# Tuning an antibody Fv against a Rieske domain

The antibody studied here covers a mixed surface on the Rieske (2Fe-2S) region from Rhodospirillum rubrum. Strands supply hydrophobic side chains and a glutamate, while the neighbouring loops present an arginine, a lysine, a histidine, a tyrosine and a glycine-proline pair.

Target sequence: MAAARSVQALCALADLGDPGARGLRVSDGDGLPLRLVVVRRGQGVFGYVNSCPHNHIPLDFRPDDFFDLDHRYIQCATHGALFLIDSGLCVEGPCKGDRLRPIALSVRDGIVFGEIP

Starting Fv: VH: DVQLQESGPSLVKPSQTLSLTCSVTGDSITSDYWSWIRKFPGNRLEYMGYVNYDGSTYYNPSLKSRISITRDTSKNQYYLDLNSVTTEDTATYYCANSSLAYWGQGTLVTVSA VL: DIVLTQSPATLSVTPGNSVSLSCRASQSIHDVLHWYQQKSHESPRLLIKYAITRVSGIPSRFSGSGSGTDFTLSINSVETEDFGMYFCQQGLTKNNTFGGGTKLEIK

This is the structural model for those sequences.
Amino acid sequence: MAAARSVQALCALADLGDPGARGLRVSDGDGLPLRLVVVRRGQGVFGYVNSCPHNHIPLDFRPDDFFDLDHRYIQCATHGALFLIDSGLCVEGPCKGDRLRPIALSVRDGIVFGEIP
Amino acid sequence: DVQLQESGPSLVKPSQTLSLTCSVTGDSITSDYWSWIRKFPGNRLEYMGYVNYDGSTYYNPSLKSRISITRDTSKNQYYLDLNSVTTEDTATYYCANSSLAYWGQGTLVTVSA
Amino acid sequence: DIVLTQSPATLSVTPGNSVSLSCRASQSIHDVLHWYQQKSHESPRLLIKYAITRVSGIPSRFSGSGSGTDFTLSINSVETEDFGMYFCQQGLTKNNTFGGGTKLEIK
Repeated sequence: MAAARSVQALCALADLGDPGARGLRVSDGDGLPLRLVVVRRGQGVFGYVNSCPHNHIPLDFRPDDFFDLDHRYIQCATHGALFLIDSGLCVEGPCKGDRLRPIALSVRDGIVFGEIP
Repeated sequence: DVQLQESGPSLVKPSQTLSLTCSVTGDSITSDYWSWIRKFPGNRLEYMGYVNYDGSTYYNPSLKSRISITRDTSKNQYYLDLNSVTTEDTATYYCANSSLAYWGQGTLVTVSA
Repeated sequence: DIVLTQSPATLSVTPGNSVSLSCRASQSIHDVLHWYQQKSHESPRLLIKYAITRVSGIPSRFSGSGSGTDFTLSINSVETEDFGMYFCQQGLTKNNTFGGGTKLEIK
């Protein structure tokens, strides 16, 4: 058995706002669709699988609408769960204490790369 | 508007079980998770735990196996049971919603021989 | 457990003056810090959530600041109705912890 991971170019850093978030669709190692979210705040970029730990559906009801009103937390549109941007930890809502599944990101020459499982 | 109200005995003897009811109006208890908090003499607040919309629970480790939080969705109520109480469990007990924005009025429970 | 330390324990103030209440966390809680007021014989009242966000209906003389480990509740031009206990609470973990409180009393 072998779990292949690939580093894929996801988006240009300049295409993200600050704070900003963007939903992306990629193929995983099995060729299945995988939804991601890339979040930028200040000098940090953070990646997660776009799936709420509570009900396993996408976080955004409206495309790319991933933040609470103050743009301080990632917010699940279904039940309003709030997640820390830099760790994916749920701090409010039915999945409090659970986390978004992280995707390792790197930035090189203005491009955001993700380690896709 | 969500309203919460605690009820139960005001006096409990040591070694007995302290049992309280929180009655919720203005919202269904299946739409949120619901908390118990207590305030000791001397103004120390302690979060005790919650029961979630699916019946799952969280308990403060300091209360370990002494605490049980349950619910009855048909009555829109949830309950606190605290076993083997001592005088150190004397406190005002509050129920509250998940964000701790809506609190009951509180009920003082004295544990005394 | 995350320990919240509030200071001072008691603060005496003449109405009209401004005060600041401190809450310090034993480790970073980001901005997941909430402030409550509790008057005699009343339940706690949420004033500020997530360090800086004033809850609807709370007077603008209340404001919060800070992040990480150091947090402040400011009351600009204290009114007689503001006297009572003030508590901070961290919501980062399931085991929410509260500070020991600051008693705001008339000088």

Residues are numbered sequentially along each chain, not by an antibody scheme. All structures here are computed, so read every effect on binding as a prediction rather than a measurement.

At the start, VL lies against target R72, Y73, K96 and the strands, while VH meets target H54, G93 and P94. Each variant is compared with the parent sequence, meaning the best design up to that point.

## 1. VH N52F and VL V32M/Y50R

With VH N52F and VL V32M/Y50R, the modelled interaction gets much weaker, and no reliable pose emerges. In the parent, VH N52 in CDR-H2 hydrogen-bonds to the backbone of target P94, and VL V32 in CDR-L1 rests on target V91. VL Y50 in CDR-L2 lies against target Y73 and L82, hydrogen-bonds to E92 and makes a backbone hydrogen bond with R72. With all these sites disturbed together, the cost cannot be apportioned.

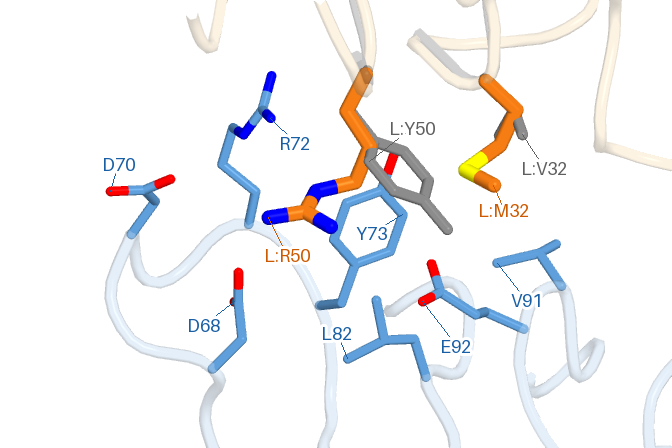
VL Y50R and V32M near target R72, Y73, V91 and E92, with old side chains gray, new ones orange and target residues blue. These views use one predicted model apiece and draw its polar contacts as dashes; the text goes by what most predictions agree on, which may be fewer bonds.

## 2. VL D31N/N96S

VL D31N/N96S also weakens the modelled interaction sharply, leaving the pose uncertain. VL D31 in CDR-L1 normally forms a salt bridge with target R72 and a hydrogen bond with Y73, while VL N96 in CDR-L3 hydrogen-bonds to target K96. Asparagine keeps aspartate's shape without its charge, and serine has less reach than asparagine, so either could loosen the hold on a basic residue.

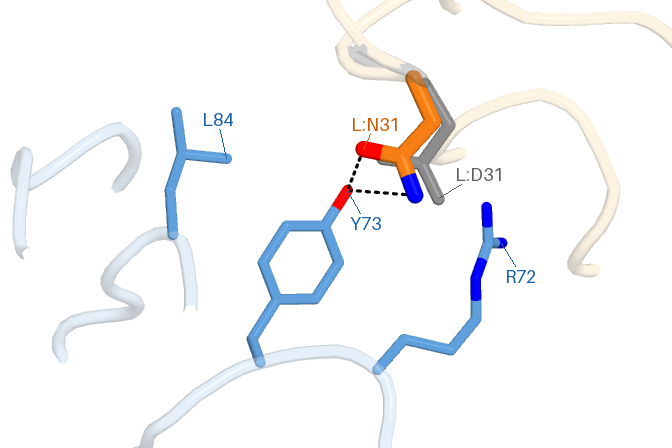
VL D31N beside target R72, Y73 and L84.

## 3. VH D32T and VL H30S/I52F

VH D32T and VL H30S/I52F make the modelled interaction stronger. In CDR-H1, VH T32 grazes target G93 and P94, where aspartate had no steady contact. VL S30 in CDR-L1 only brushes target L84, which histidine packed against. VL F52 in CDR-L2 rests on target R72 as isoleucine did, though a flat ring may suit arginine's planar, charged end better. All three mutations enter the parent sequence.

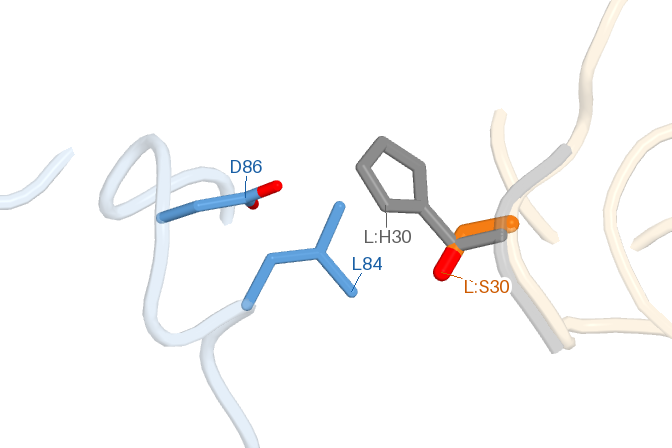
VL H30S near target L84 and D86.

## 4. VH T32D and VL F52I

The modelled interaction weakens with VH T32D and VL F52I, which undo two of those mutations. VH position 32 loses its light touch on target G93 and P94, while VL I52 still packs against R72. Since VL S30 stays in place, the threonine, the phenylalanine or both evidently contribute, and the parent keeps them.

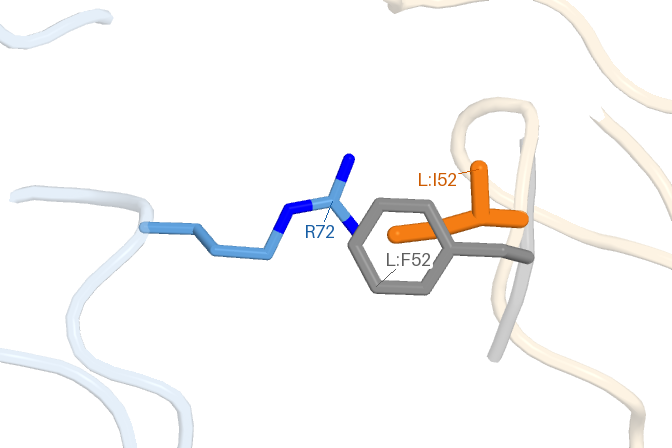
VL F52I next to target R72.

## 5. VH Y53D and VL Y50K

Combining VH Y53D with VL Y50K gives a weaker modelled interaction. In CDR-H2, VH D53 hydrogen-bonds to target H54 but gives up tyrosine's packing on H54 and P94, although VH N52 now leans on P94. VL K50 retains the backbone bond with target R72 and the contact with Y73, but loses L82 and E92. The new contacts apparently do not make up for the missing rings.

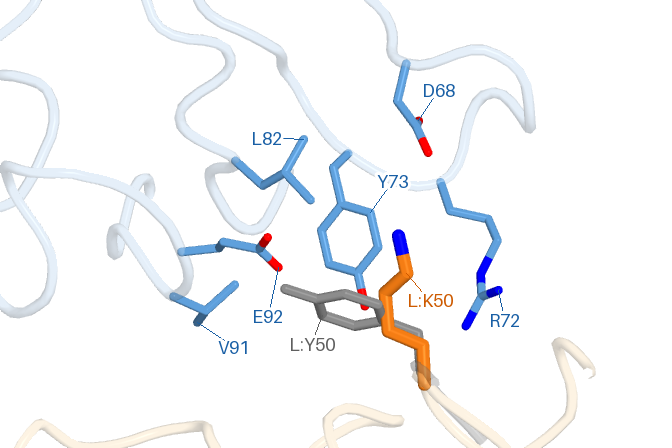
VL Y50K among target R72, Y73, L82 and E92.

## 6. VH Y50L and VL D31N

VH Y50L with VL D31N leaves the modelled interaction far weaker, without a dependable pose. VH Y50 in CDR-H2 has no steady target contact, so any effect there may be indirect. VL D31N again removes the charge paired with target R72. Its presence in two poor variants casts suspicion on it, but neither tests it alone.

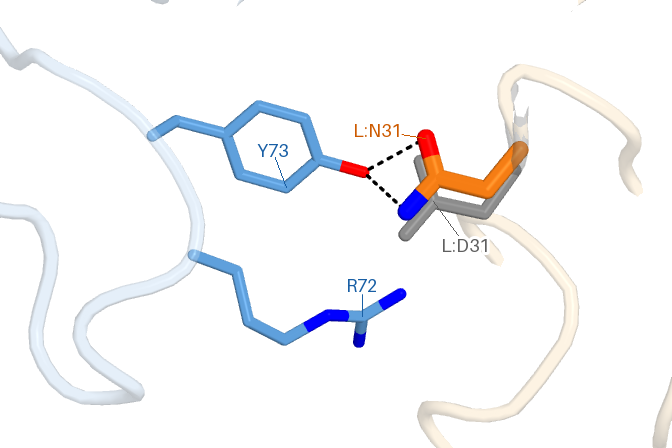
VL D31N facing target R72 and Y73.

## 7. VH Y53H and VL G91F

A much weaker modelled interaction follows from VH Y53H and VL G91F, and the Fv cannot be placed with confidence. Histidine offers a smaller, more polar ring where VH Y53 covers target H54 and P94. VL G91 in CDR-L3 hydrogen-bonds to target K96 through the backbone, and replacing glycine with a bulky residue could crowd that approach or reshape the loop.

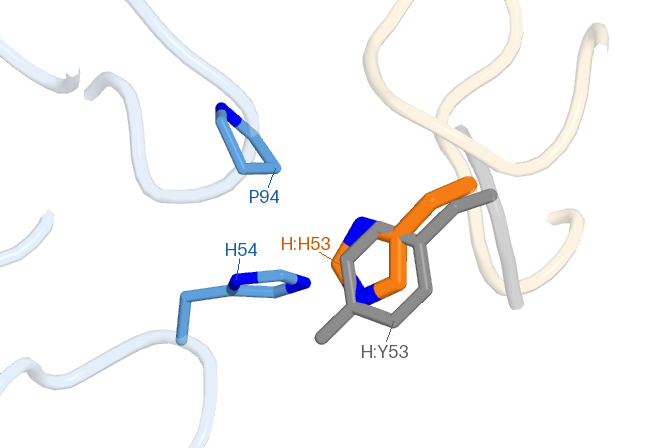
VH Y53H beside target H54 and P94.

## 8. VL Y50L/F52H

VL Y50L/F52H weakens the modelled interaction. VL L50 keeps its contacts with target R72 and Y73 but, like lysine, loses L82 and E92. VL H52 still packs on target R72 and adds a hydrogen bond to it, and VL K49 picks up a salt bridge with E92. Further away, VL T93 loses its backbone bond with target K96. New polar contacts evidently do not guarantee a net gain.

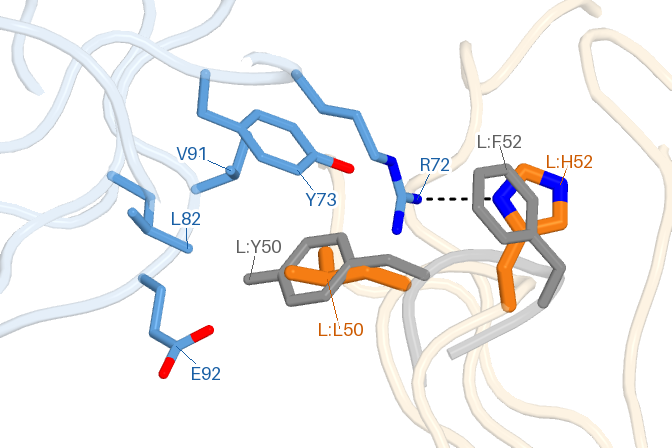
VL Y50L and F52H with target R72, Y73, L82 and E92.

## 9. VH Y50F and VL Y50D

With VH Y50F and VL Y50D, the modelled interaction falls off steeply and no pose is trustworthy. The VH mutation only removes a hydroxyl from a residue with no steady target contact. The VL mutation looks more disruptive, since it takes the ring away from target Y73 and L82 and puts a negative charge near E92.

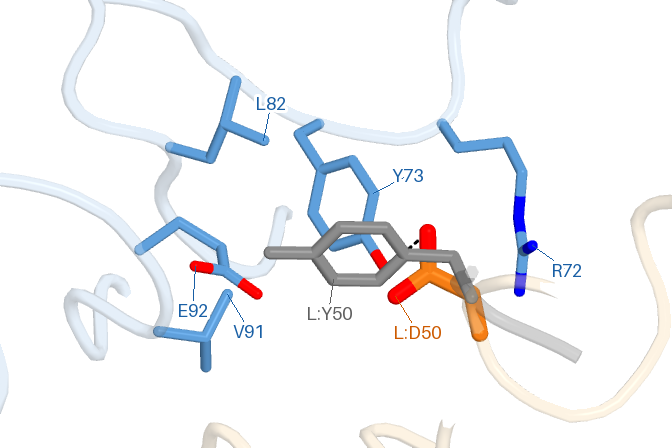
VL Y50D near target R72, Y73, L82 and E92.

## 10. VL K94W/N96D

The CDR-L3 pair VL K94W/N96D makes the modelled interaction weaker. VL W94 packs on target K96, where lysine only skimmed K96 and G97, but VL D96 holds no steady contact in place of asparagine's hydrogen bond. VL L92 also leaves target L89, and VL T93 loses its backbone bond with K96, while VH T32 gains packing on P94. The large indole may be unsettling the loop.

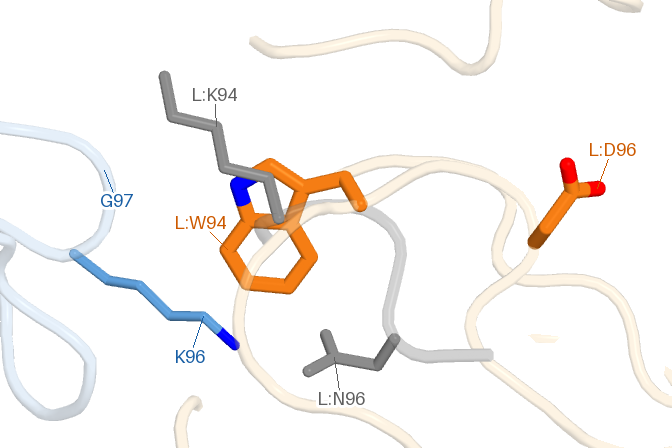
VL K94W and N96D beside target K96 and G97.

## 11. VL D31E/N96D

VL D31E/N96D strengthens the modelled interaction. VL E31 preserves the salt bridge with target R72, though the hydrogen bond to Y73 goes. VL D96 now forms a salt bridge with target K96, replacing asparagine's neutral hydrogen bond. This same aspartate found no steady partner alongside VL W94, which suggests that its value depends on its neighbours. Both mutations join the parent sequence.

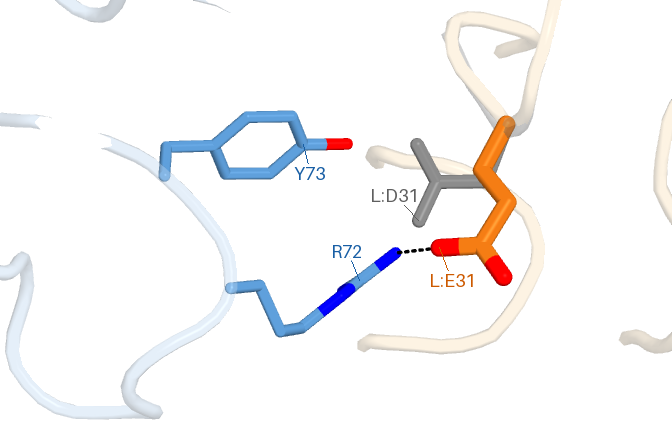
VL D31E facing target R72 and Y73.

## 12. VL Y50W/F52E

The modelled interaction becomes much weaker with VL Y50W/F52E, and the pose is unresolved. Tryptophan is aromatic, but it is larger than VL Y50 and lacks the hydroxyl suited to bonding with target E92. Glutamate might seem a natural partner for target R72, yet it removes the VL F52 ring packed there, and VL E31 already supplies a countercharge.

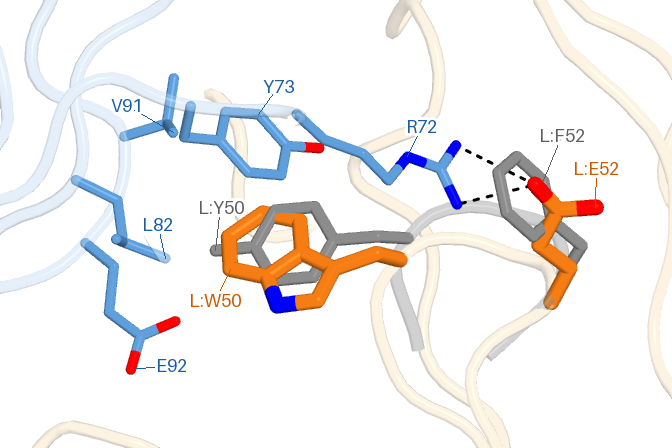
VL Y50W and F52E around target R72, Y73, L82 and E92.

## 13. VL E31K/Y50K

VL E31K/Y50K greatly weakens the modelled interaction and yields no convincing pose. VL K31 puts a positive charge where glutamate paired with target R72, so repulsion is plausible. VL K50 adds another nearby, while removing the ring that spans target Y73, L82 and E92.

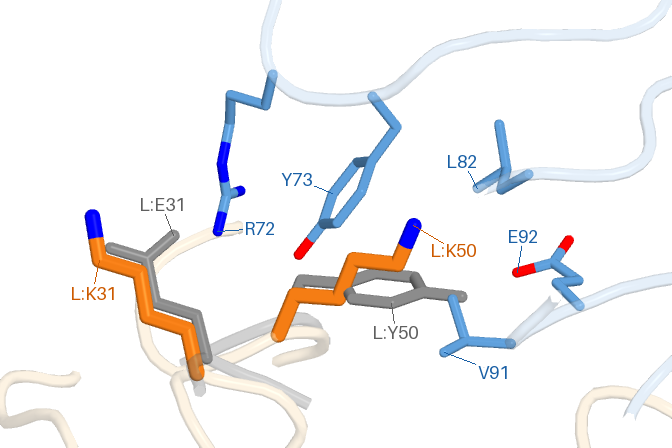
VL Y50K and E31K, laid onto the earlier design's pose, near target R72, Y73 and E92.

## 14. VH T32D and VL F52I

Applied to the current parent, VH T32D and VL F52I make the modelled interaction far weaker, a larger loss than in variant 4. VH position 32 again drifts from target G93 and P94, and VL I52 still rests on R72. VH Y53 even gains a hydrogen bond to target H54, and VL Y50 gains packing on V91. These contacts do not explain the size of the drop.

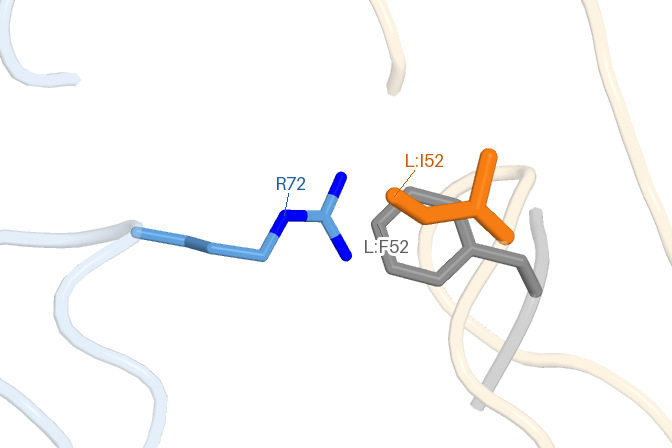
VL F52I against target R72.

## 15. VL E31Y/T53Y

VL E31Y/T53Y produces a much weaker modelled interaction, with no settled pose. Both original residues engage target R72, VL E31 through a salt bridge and VL T53 in CDR-L2 through a hydrogen bond. Tyrosines remove the negative charge and add considerable bulk, probably more than the space around this arginine accepts.

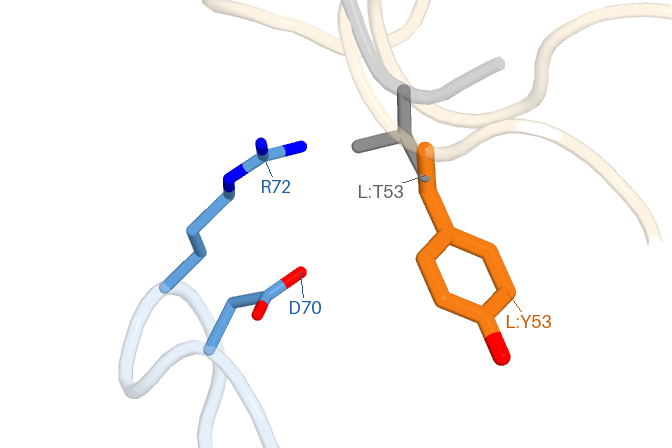
VL T53Y near target D70 and R72.

## 16. VH T32F/Y53M and VL D96Y

With VH T32F/Y53M and VL D96Y, the modelled interaction weakens greatly and the placement is unreliable. Phenylalanine adds bulk where VH T32 just reaches target G93 and P94, and flexible methionine replaces the VH Y53 ring on H54 and P94. VL D96Y removes the charge paired with target K96. Any of these could contribute.

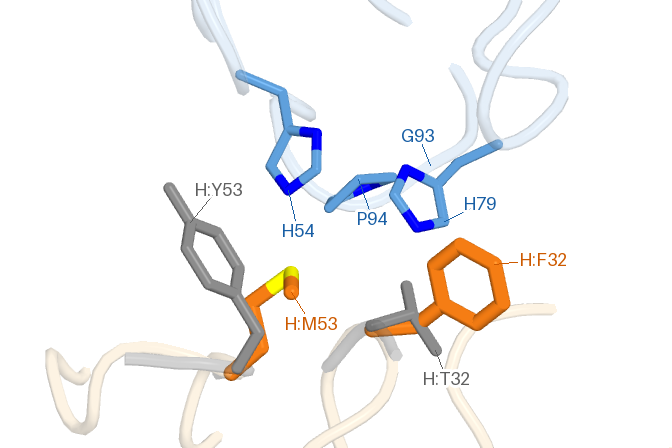
VH T32F and Y53M near target H54, H79, G93 and P94.

## 17. VH Y33F and VL K94R

VH Y33F and VL K94R give a stronger modelled interaction. In CDR-H1, VH F33 packs on target G93 and K96 just as the parent's tyrosine does. Where lysine made only glancing contact, VL R94 packs on target K96 and G97, hydrogen-bonds to the K96 backbone and forms a salt bridge with D98. Arginine's reach and broad guanidinium group make it the likelier source of the gain, though it is not tested alone. Both mutations are kept.

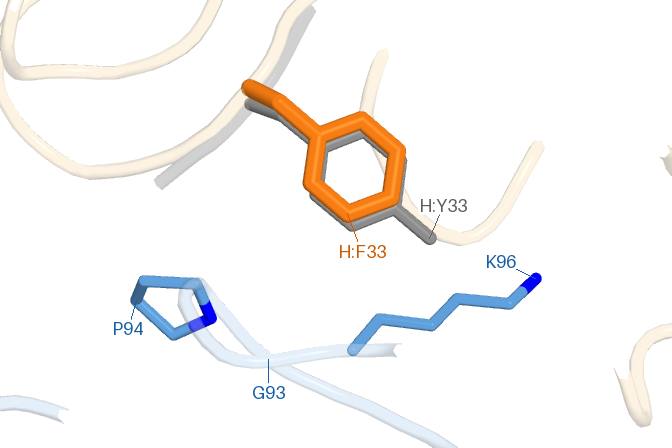
VH Y33F beside target G93, P94 and K96.

## The resulting design

Variant 17 is the best overall, with a confidently modelled interface and a predicted interaction much stronger than that of the starting Fv. It carries VH D32T/Y33F and VL H30S/D31E/I52F/K94R/N96D.

Final Fv: VH: DVQLQESGPSLVKPSQTLSLTCSVTGDSITSTFWSWIRKFPGNRLEYMGYVNYDGSTYYNPSLKSRISITRDTSKNQYYLDLNSVTTEDTATYYCANSSLAYWGQGTLVTVSA VL: DIVLTQSPATLSVTPGNSVSLSCRASQSISEVLHWYQQKSHESPRLLIKYAFTRVSGIPSRFSGSGSGTDFTLSINSVETEDFGMYFCQQGLTRNDTFGGGTKLEIK

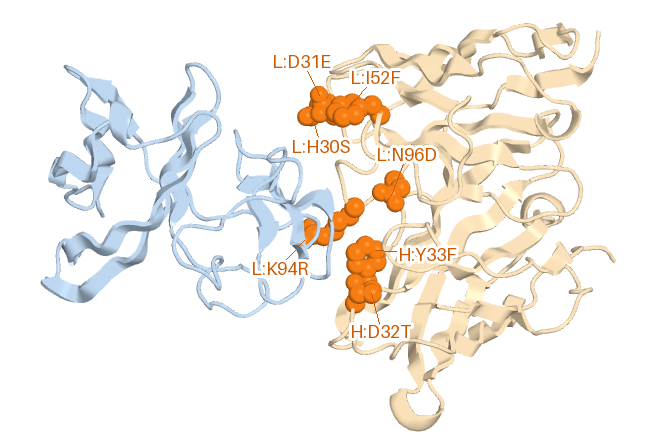
The final complex, with the target pale blue, the Fv pale orange and side chains that differ from the start as orange spheres.

## What this target wants from a binder

The predictions favor a binder organized around target R72 and K96, although mutations always come in groups, so individual preferences remain inferences. Target R72 is best served by an acid at VL 31, phenylalanine at VL 52 and a small hydrogen-bonding threonine at VL 53. Target K96 suits aspartate at VL 96 and backbone bonds from VL G91 and T93, with arginine at VL 94 reaching on to target D98.

Between these sites, the models favor tyrosine at VL 50 to span target Y73, L82 and E92, and every variant replacing it fares worse. VL V32 and L92 cover target V91 and L89 with aliphatic side chains. On VH, the favored set is T32, an aromatic ring at 33, N52 for the backbone of target P94, and Y53 over target H54 and P94.

The predictions argue against neutralizing or reversing the charge at VL 31, adding bulky aromatics at VL 53, 91, 94 or 96, and giving up either interface tyrosine for the sake of a new polar contact.